The target is a betaproteobacterial protein that contains a surface-adhesin protein E-like domain. The site considered here combines the face of several β-strands, where charged and hydrophobic side chains intermingle, with neighboring loops. The binder is a 120-residue nanobody (VHH), numbered sequentially rather than by an antibody scheme. All structures and outcomes are computed, and none has been measured experimentally.

Target sequence: MLGIAVCLLAAPGWANGPWEVVLETPAEVVAVDRSSLRRDTHRVSFRERRSLRGGQLDAYSQRPLREVLVKRVIDCRTRRIATLSNAVFSNDDALVEHRAVHLSDAVWKSVRQDDPVFRQVCGGS

Starting binder sequence: EVQLVESGGGLVQPGGSLRLSCTTSTSFDDPLEEGWYRQAPGKQRELVASITSGGTTNYADSMKGRFTISRDNARNTVFLEMNNLTTEDTAVYYCNAKVEDDFEVNFSYWGQGTQVTVSS

In silico complex, binder last:
């Protein structure tokens, strides 16, 4: 008798990286894809995944959200971080929102030295 | 953990007034818009009033002139002053907050609701 297994394949690229959890709270689990790290001098770009633990709604559609995939860049020398893109997914895996900016237009914010994402990405700095 | 807590609901006679309060358990770093919605039995939730971070207000047409939304930033509290109430205003009133987080993702948060009952 041949069993038929239905395998749910992960989405290309973003879902299959070696995700390392760096923060877990009641609201979310945050992971960094270490294989996505790209260094240009003092700046490191990387993919980050936020797995939402429920109760979070999209502001405008009110759709329940499950996951946010983010591409960010950290300047490890100055401890500043910017978001280059996000993709926001509902509980039923529909894309609810997608934004992207050029690096020259990105909004930079300070990040603490003890920030778990900063420590994972910049390590030993 | 964001919590929105409503208060001020209750039983009131027609023509009366109530003031609803919505207090957040923590300050939002980047609030976008806060507001009040209501849902009567068997009906869809509807906007009553909203206020943006810049102070711009929006009212449903049927609420204009009777209801006033305001915000006290020092106390993390949004108010809804309701005047000249009628039985048609009987509903559960919900506080809502829309915020942008540090990742430029926009979230919506709801309170548990407070009952307003207008009857003689």
């Amino acid at each position: 008798m041949l069993g038929i297994a239905v395998c749910l394949l992960a989405a290309p690229g973003w879902a299959n990286g070696p995700w390392e959890v760096v923060l877990e709270t009641p609201a979310e689990v945050v992971a960094v894809d270490r294989s996505s790290l790209r260094r240009d001098t003092h700046r490191v770009s990387f993919r980050e995944r936020r797995s939402l633990r429920g109760g979070q709604l999209d502001a405008y559609s009110q759709r329940p959200l499950r996951e946010v995939l983010v591409k960010r860049v950290i300047d490890c020398r100055t401890r500043r971080i910017a978001t280059l893109s996000n993709a926001v997914f509902s509980n039923d895996d529909a894309l609810v929102e997608h934004r992207a900016v050029h690096l020259s237009d990105a909004v930079w914010k300070s990040v603490r030295q003890d920030d778990p994402v900063f420590r994972q990405v910049c390590g030993g700095s | 953990e964001v919590q929105l807590v409503e208060s001020g609901g209750g039983l009131v006679q027609p023509g009366g007034s109530l003031r609803l309060s919505c207090t957040t358990s923590t300050s939002f770093d980047d609030p976008l818009e806060e507001g009040w919605y209501r849902q009567a039995p068997g009906k869809q939730r509807e906007l009553v009033a909203s206020i943006t971070s810049g102070g711009t207000t929006n009212y449903a047409d049927s609420m204009k002139g009777r209801f006033t939304i305001s915000r006290d930033n020092a106390r993390n509290t949004v108010f809804l002053e309701m005047n000249n109430l009628t039985t048609e205003d009987t509903a559960v009133y919900y506080c809502n907050a829309k915020v942008e987080d540090d990742f430029e993702v926009n979230f919506s948060y709801w309170g548990q609701g407070t009952q307003v009952t207008v009857s003689s």

The starting binder engages mainly through CDR3. Its residues 101–105 lie along the target's strands, with D101 and D102 forming salt bridges to target R50 and K109. Binder K98, residues 106–108 and framework W110 meet the target loop that includes L57, A59, Y60 and Q62. Each candidate is made from, and compared with, the parent sequence, meaning the best design up to that point.

## Candidate 1: D102I/F107A

In simulations of the complex, the D102I/F107A variant is predicted to bind far less favorably than the parent sequence, which is retained. No reliable pose emerges. In the parent, binder D102 pairs with target K109, and binder F107 rests against target L52, Q56 and L65. The mutations remove a charge and most of a hydrophobic side chain together, so the loss cannot be assigned to either.

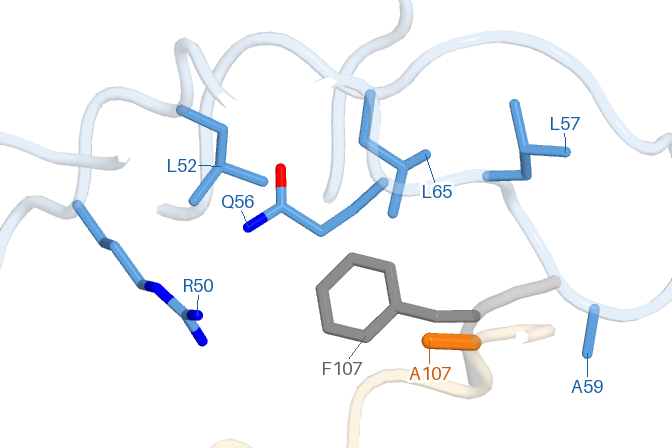
F107A near target L52, Q56 and L65, with the old side chain in gray, the new one in orange and target residues in blue. The close-ups each come from a single predicted structure, whose polar contacts are dashed; the discussion ignores those that don't recur across predictions.

## Candidate 2: D102N/F107Y

Predicted affinity following D102N/F107Y is essentially unchanged, and the parent sequence stays. Neutral N102 gives up the salt bridge to target K109 and only grazes R72, T83 and K109. Binder Y107 keeps target Q56 and L65 but loses L52, and the salt bridge from binder D101 to target R50 also disappears. Neither ion pair therefore seems essential.

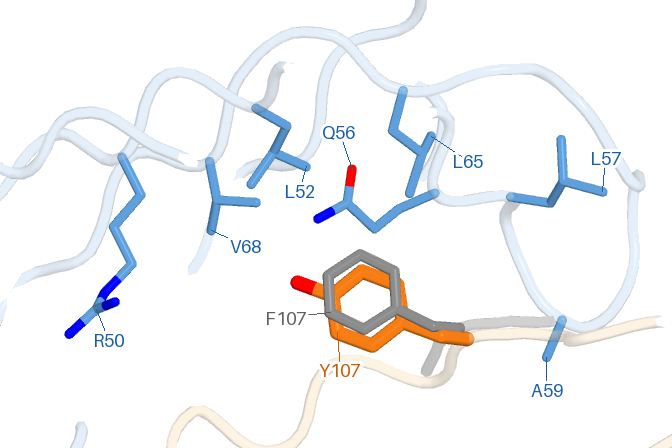
F107Y with target L52, Q56 and L65.

## Candidate 3: K98L

For the K98L variant, we expect weaker binding than for the parent sequence, and the mutation is dropped. Binder K98 lies against target A59 and Y60, whereas the shorter, branched leucine merely brushes A59. The pose shifts: the binder's N-terminus reaches target P26 and A27, and binder D102 trades target K109 for R50. Binder E104 loses its backbone hydrogen bond to target N86, and V105 leaves target V68. Lysine's contact with Y60 may help hold CDR3 in register.

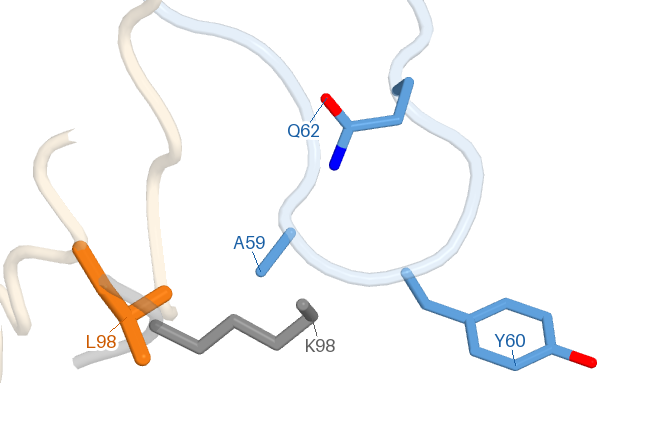
K98L beside target A59, Y60 and Q62.

## Candidate 4: N106K

Set against the parent sequence, the N106K variant is predicted to bind more tightly, and it becomes the new parent. Binder residue 106 keeps its main-chain hydrogen bond with target A59, while its side chain exchanges contact with Y60 for a salt bridge to E97. A long, positively charged side chain can pair with this strand glutamate as asparagine cannot, which plausibly explains the gain.

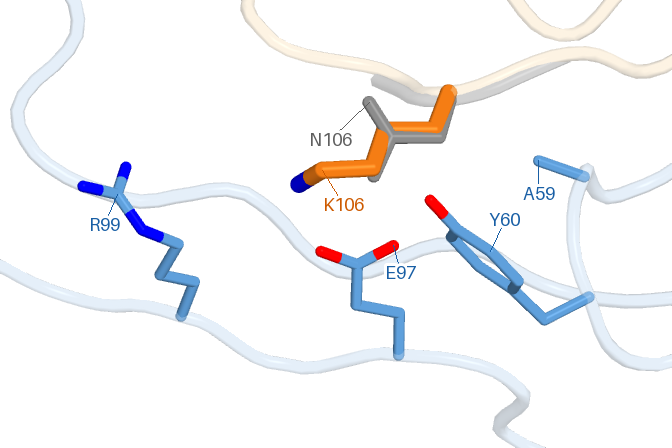
N106K among target A59, Y60, E97 and R99.

## Candidate 5: K98Y/F103G

With K98Y/F103G, the modeled interaction suffers badly, and neither mutation is kept. Binder Y98 touches target A59 but not Y60. G103 makes a backbone hydrogen bond to target N86 but has no side chain to replace the phenylalanine against R50 and R72. Binder K106 loses target E97, S108 loses A59 and Q62, and D101 approaches the like-charged target E28. New contacts from binder V2 to target A27 and from D102 to target R72 evidently do not compensate. Either mutation could be responsible.

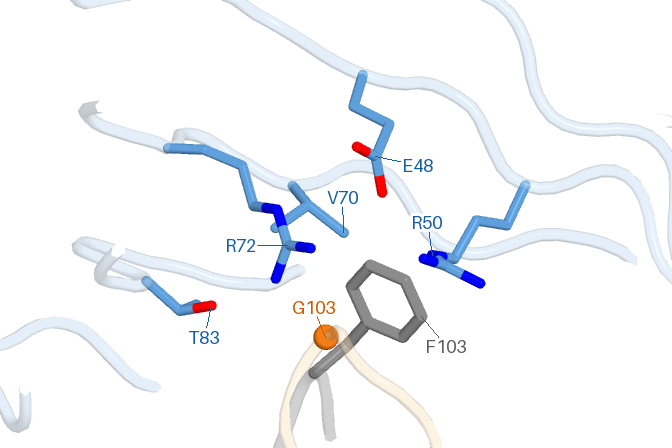
F103G with target E48, R50, V70 and R72.

## Candidate 6: S108N

S108N is expected to impair binding, so the parent sequence is unchanged. Both residues form a main-chain hydrogen bond with target L57. Serine also hydrogen-bonds to target Q62, whereas asparagine simply lies against L57, A59 and Q62. The small hydroxyl appears better placed for Q62 than the longer amide.

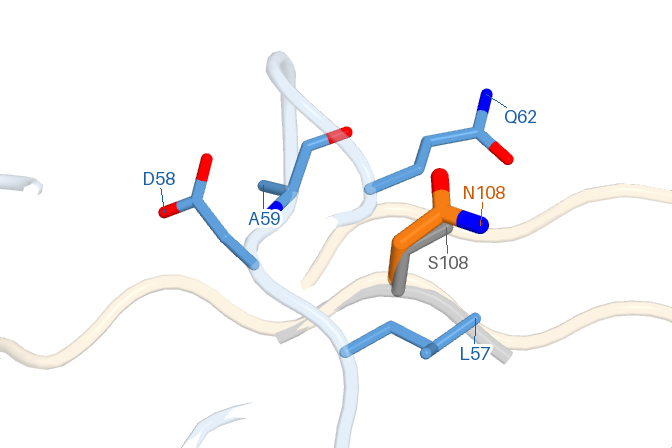
S108N next to target L57, A59 and Q62.

## Candidate 7: V105W

In the simulated complex, the V105W variant is predicted to bind much less favorably than the parent sequence and is discarded. Binder V105 sits on a hydrophobic patch formed by target V68 and V88. With tryptophan, no dependable pose is obtained, so new contacts cannot be described. The indole is presumably too large for a space that suits valine.

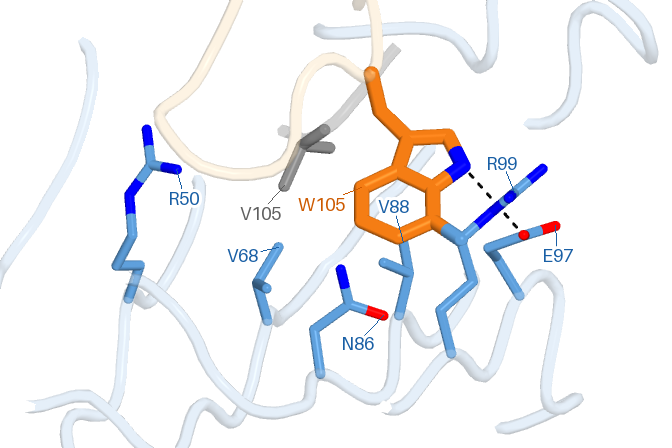
V105W with target V68, N86 and V88.

## Candidate 8: K98I/S108D

Computed affinity following K98I/S108D is far lower, and the parent sequence stands. This variant also lacks a credible pose. It replaces both the binder lysine that meets target A59 and Y60 and the serine that bonds to target Q62. An aspartate near target D58 might be repelled, but the two effects cannot be separated.

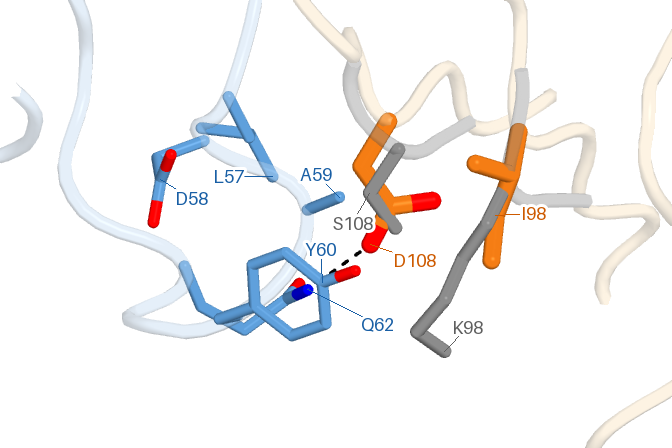
K98I and S108D along the target loop containing L57, D58, A59, Y60 and Q62.

## Candidate 9: K98I/S108W

We expect the K98I/S108W variant to bind more weakly than the parent sequence, which is kept. Binder I98 reaches target A59 but not Y60. W108 preserves the main-chain bond to target L57 and covers L57, A59 and Q62, without serine's hydrogen bond to Q62. Binder W110 loses Q62 altogether, and K106 loses its salt bridge to target E97. Bulk at 108 may displace the neighboring tryptophan, although K98I could also contribute.

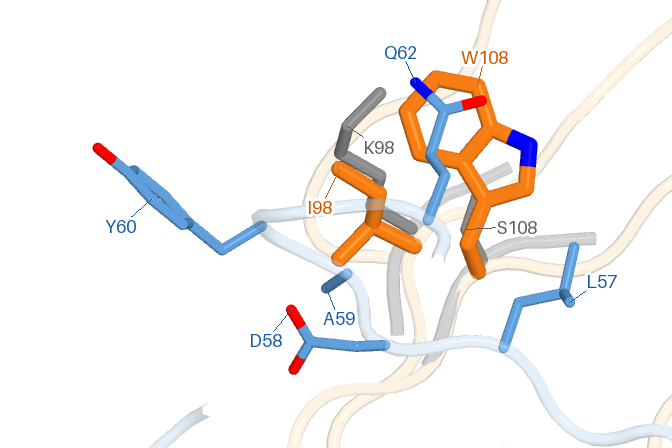
K98I and S108W with target L57, A59, Y60 and Q62.

## Candidate 10: F107V

The F107V variant and the parent sequence are predicted to bind about equally, and the mutation is not adopted. Valine gives up the ring's packing against target L52, Q56 and L65 and only skims L57, D58, A59 and L65. Elsewhere, binder D30 in CDR1 gains a salt bridge to target K109, E104 meets target T83, and K106 meets target Y60. These additions may offset the loss of the ring.

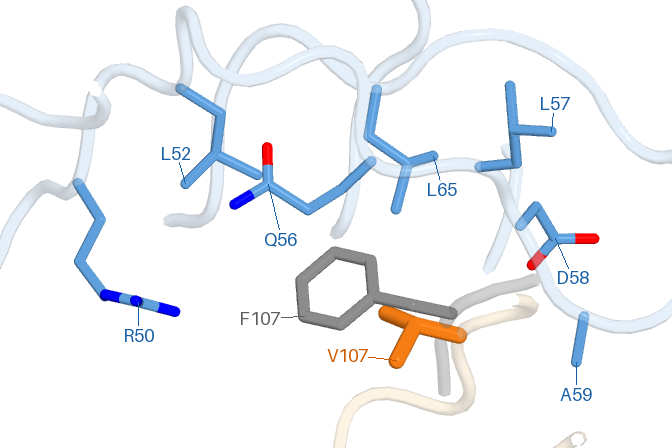
F107V near target L52, Q56, L57, A59 and L65.

## Candidate 11: F107Y

With F107Y alone, the modeled interaction is largely unaffected, and the parent sequence remains. As in candidate 2, tyrosine contacts target Q56 and L65 but not L52, and binder D101 loses its salt bridge to target R50. The added hydroxyl appears tolerated but finds no hydrogen-bond partner on the target.

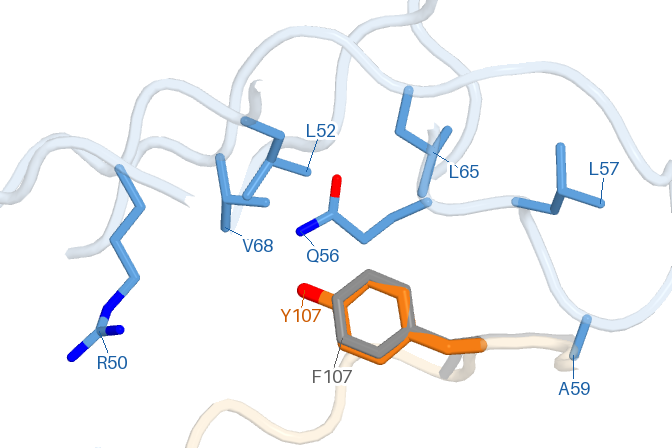
F107Y with target R50, L52, Q56 and L65.

## Candidate 12: F107L

F107L is predicted to improve binding, and it joins N106K in the parent sequence. Leucine makes only light contact with target Q56, L57, A59 and L65, in place of the ring's firmer packing. Binder D30 pairs with target K109, E104 meets target T83, and K106 meets target Y60. A smaller side chain may let the binder settle differently, but valine produces the same additions with no net gain. The contacts do not explain leucine's advantage.

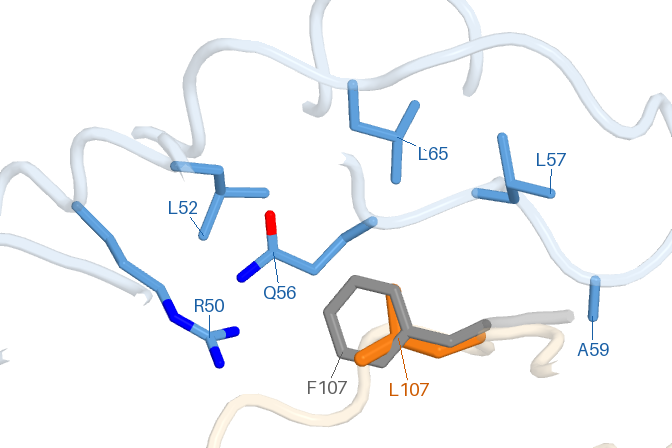
F107L among target L52, Q56, L57, A59 and L65.

## Candidate 13: K98E

In simulations with the target, the K98E variant is predicted to bind less favorably than the parent sequence and is set aside. Binder E98 retains target A59 but loses Y60, and a new backbone hydrogen bond between binder K106 and target E97 does not make up the difference. Hydrophobic, aromatic and acidic replacements have each lost Y60, suggesting that lysine's reach, and perhaps its charge, suits this tyrosine.

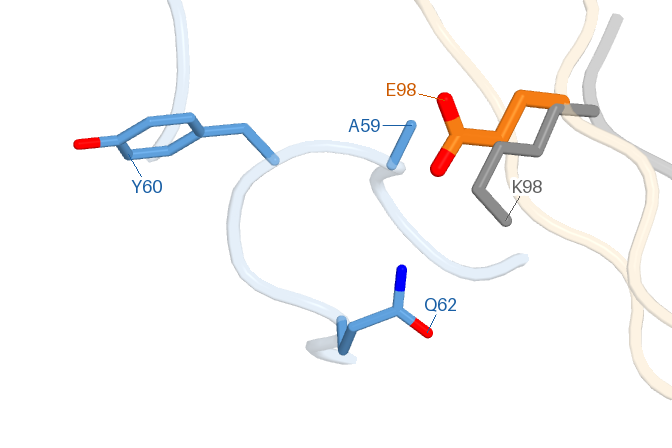
K98E beside target A59, Y60 and Q62.

## Candidate 14: D101S/F103Y

Predicted affinity after D101S/F103Y is about the same, so the parent sequence is retained. Binder S101 forfeits the salt bridge to target R50 and is only in glancing contact with K109. At binder position 103, tyrosine keeps target R50, V70 and the backbone bond to N86, while exchanging V30 and R72 for V68. Binder D102 gains a backbone hydrogen bond to target R72, and V105 moves from target V68 to N86. The gains and losses seem to balance.

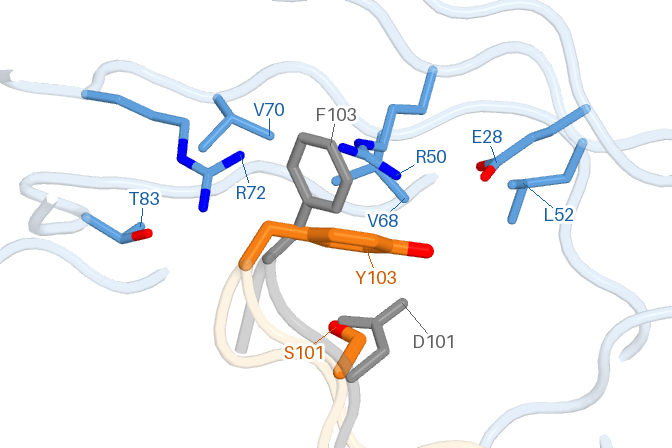
D101S and F103Y with target R50, V68, V70 and R72.

## Candidate 15: F103Q/V105E

For the F103Q/V105E variant, binding is expected to be much weaker than for the parent sequence, and both mutations are rejected. The binder cannot be placed with confidence. Its two hydrophobic contacts with the strands, F103 around target V70 and V105 on target V68 and V88, become polar at once. Burying a carboxylate against valines would be costly, but neither mutation is tested alone.

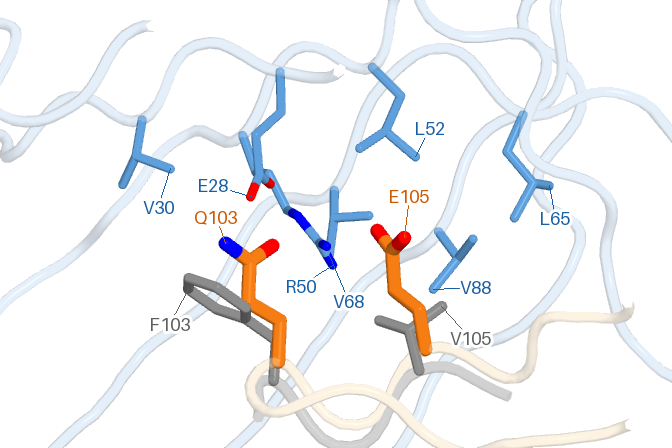
F103Q and V105E, laid onto the parent's pose, near target V30, R50, V68 and V88.

## Candidate 16: L32I/S108R

Compared with the parent sequence, the L32I/S108R variant is predicted to bind more weakly and is not carried forward. In CDR1, binder L32 grazes target Y60, while I32 has no persistent target contact. Binder R108 keeps the main-chain bond to target L57, lies against A59 and Q62, and adds a hydrogen bond to the A59 backbone. It lacks serine's hydrogen bond to Q62, a loss shared with asparagine and tryptophan and a likely contributor here.

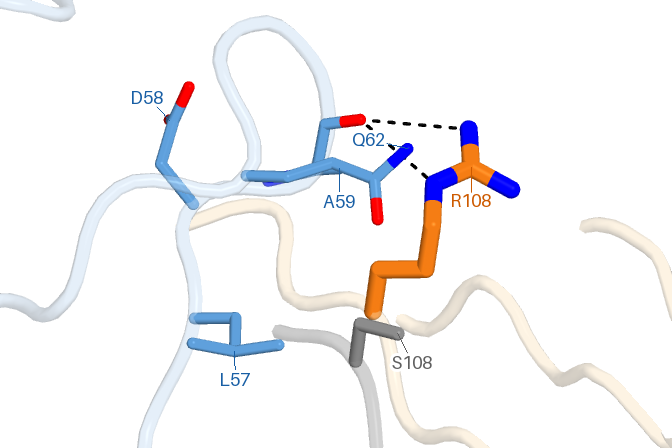
S108R with target L57, D58, A59 and Q62.

## Candidate 17: L32I/F103V

With L32I/F103V, the modeled interaction benefits, and both mutations enter the parent sequence. Binder I32 brushes target Y60 much as leucine does. V103 loses target V30 but keeps R50, V70, R72 and the backbone bond to N86, and binder D102 takes over the R50 salt bridge from D101. A compact, β-branched residue may suit this strand surface well. The contact changes center on position 103, but no variant isolates F103V, so the gain belongs to the pair.

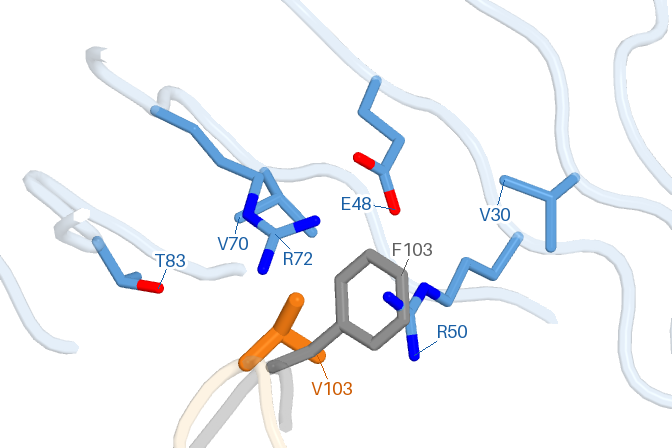
F103V among target V30, R50, V70 and R72.

## Final design and target preferences

The best design is candidate 17, which carries L32I/F103V/N106K/F107L. It is predicted to bind far better than the starting sequence, with a confidently modeled interface.

Final binder sequence: EVQLVESGGGLVQPGGSLRLSCTTSTSFDDPIEEGWYRQAPGKQRELVASITSGGTTNYADSMKGRFTISRDNARNTVFLEMNNLTTEDTAVYYCNAKVEDDVEVKLSYWGQGTQVTVSS

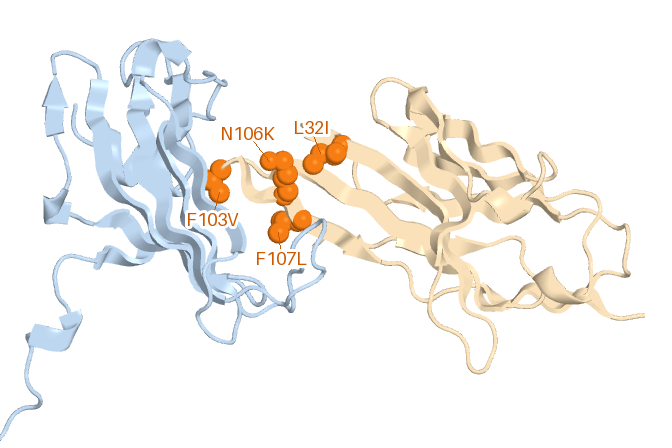
The final complex, with the target in pale blue, the binder in pale orange and the side chains that differ from the start as orange spheres.

On the target's strands, the predictions favor compact hydrophobic side chains: valine at binder position 103 against target R50, V70 and R72, and valine at 105 on target V68 and V88. Aromatic residues are also accommodated at 103. Charged partners surround these contacts. Binder K106 pairs with target E97 despite the nearby positive R99, which itself pairs with binder E104. Binder D102 and D30 meet target R50 and K109, although individual salt bridges to these two residues appear dispensable.

Along the target's loop, the predictions favor lysine at binder position 98 against A59 and Y60, and serine at 108 with W110, both hydrogen-bonded to Q62. Leucine is preferred at 107, where phenylalanine, tyrosine and valine are tolerated. Backbone hydrogen bonds from binder residues 103 and 104 to target N86, 106 to A59, and 108 to L57 tie CDR3 to both parts of the site.

The predictions disfavor replacing binder K98, enlarging S108 and placing a bulky ring at 105. On the less direct evidence of paired mutations, they also argue against glycine at 103, polar residues at both 103 and 105, and alanine at 107 combined with isoleucine at 102.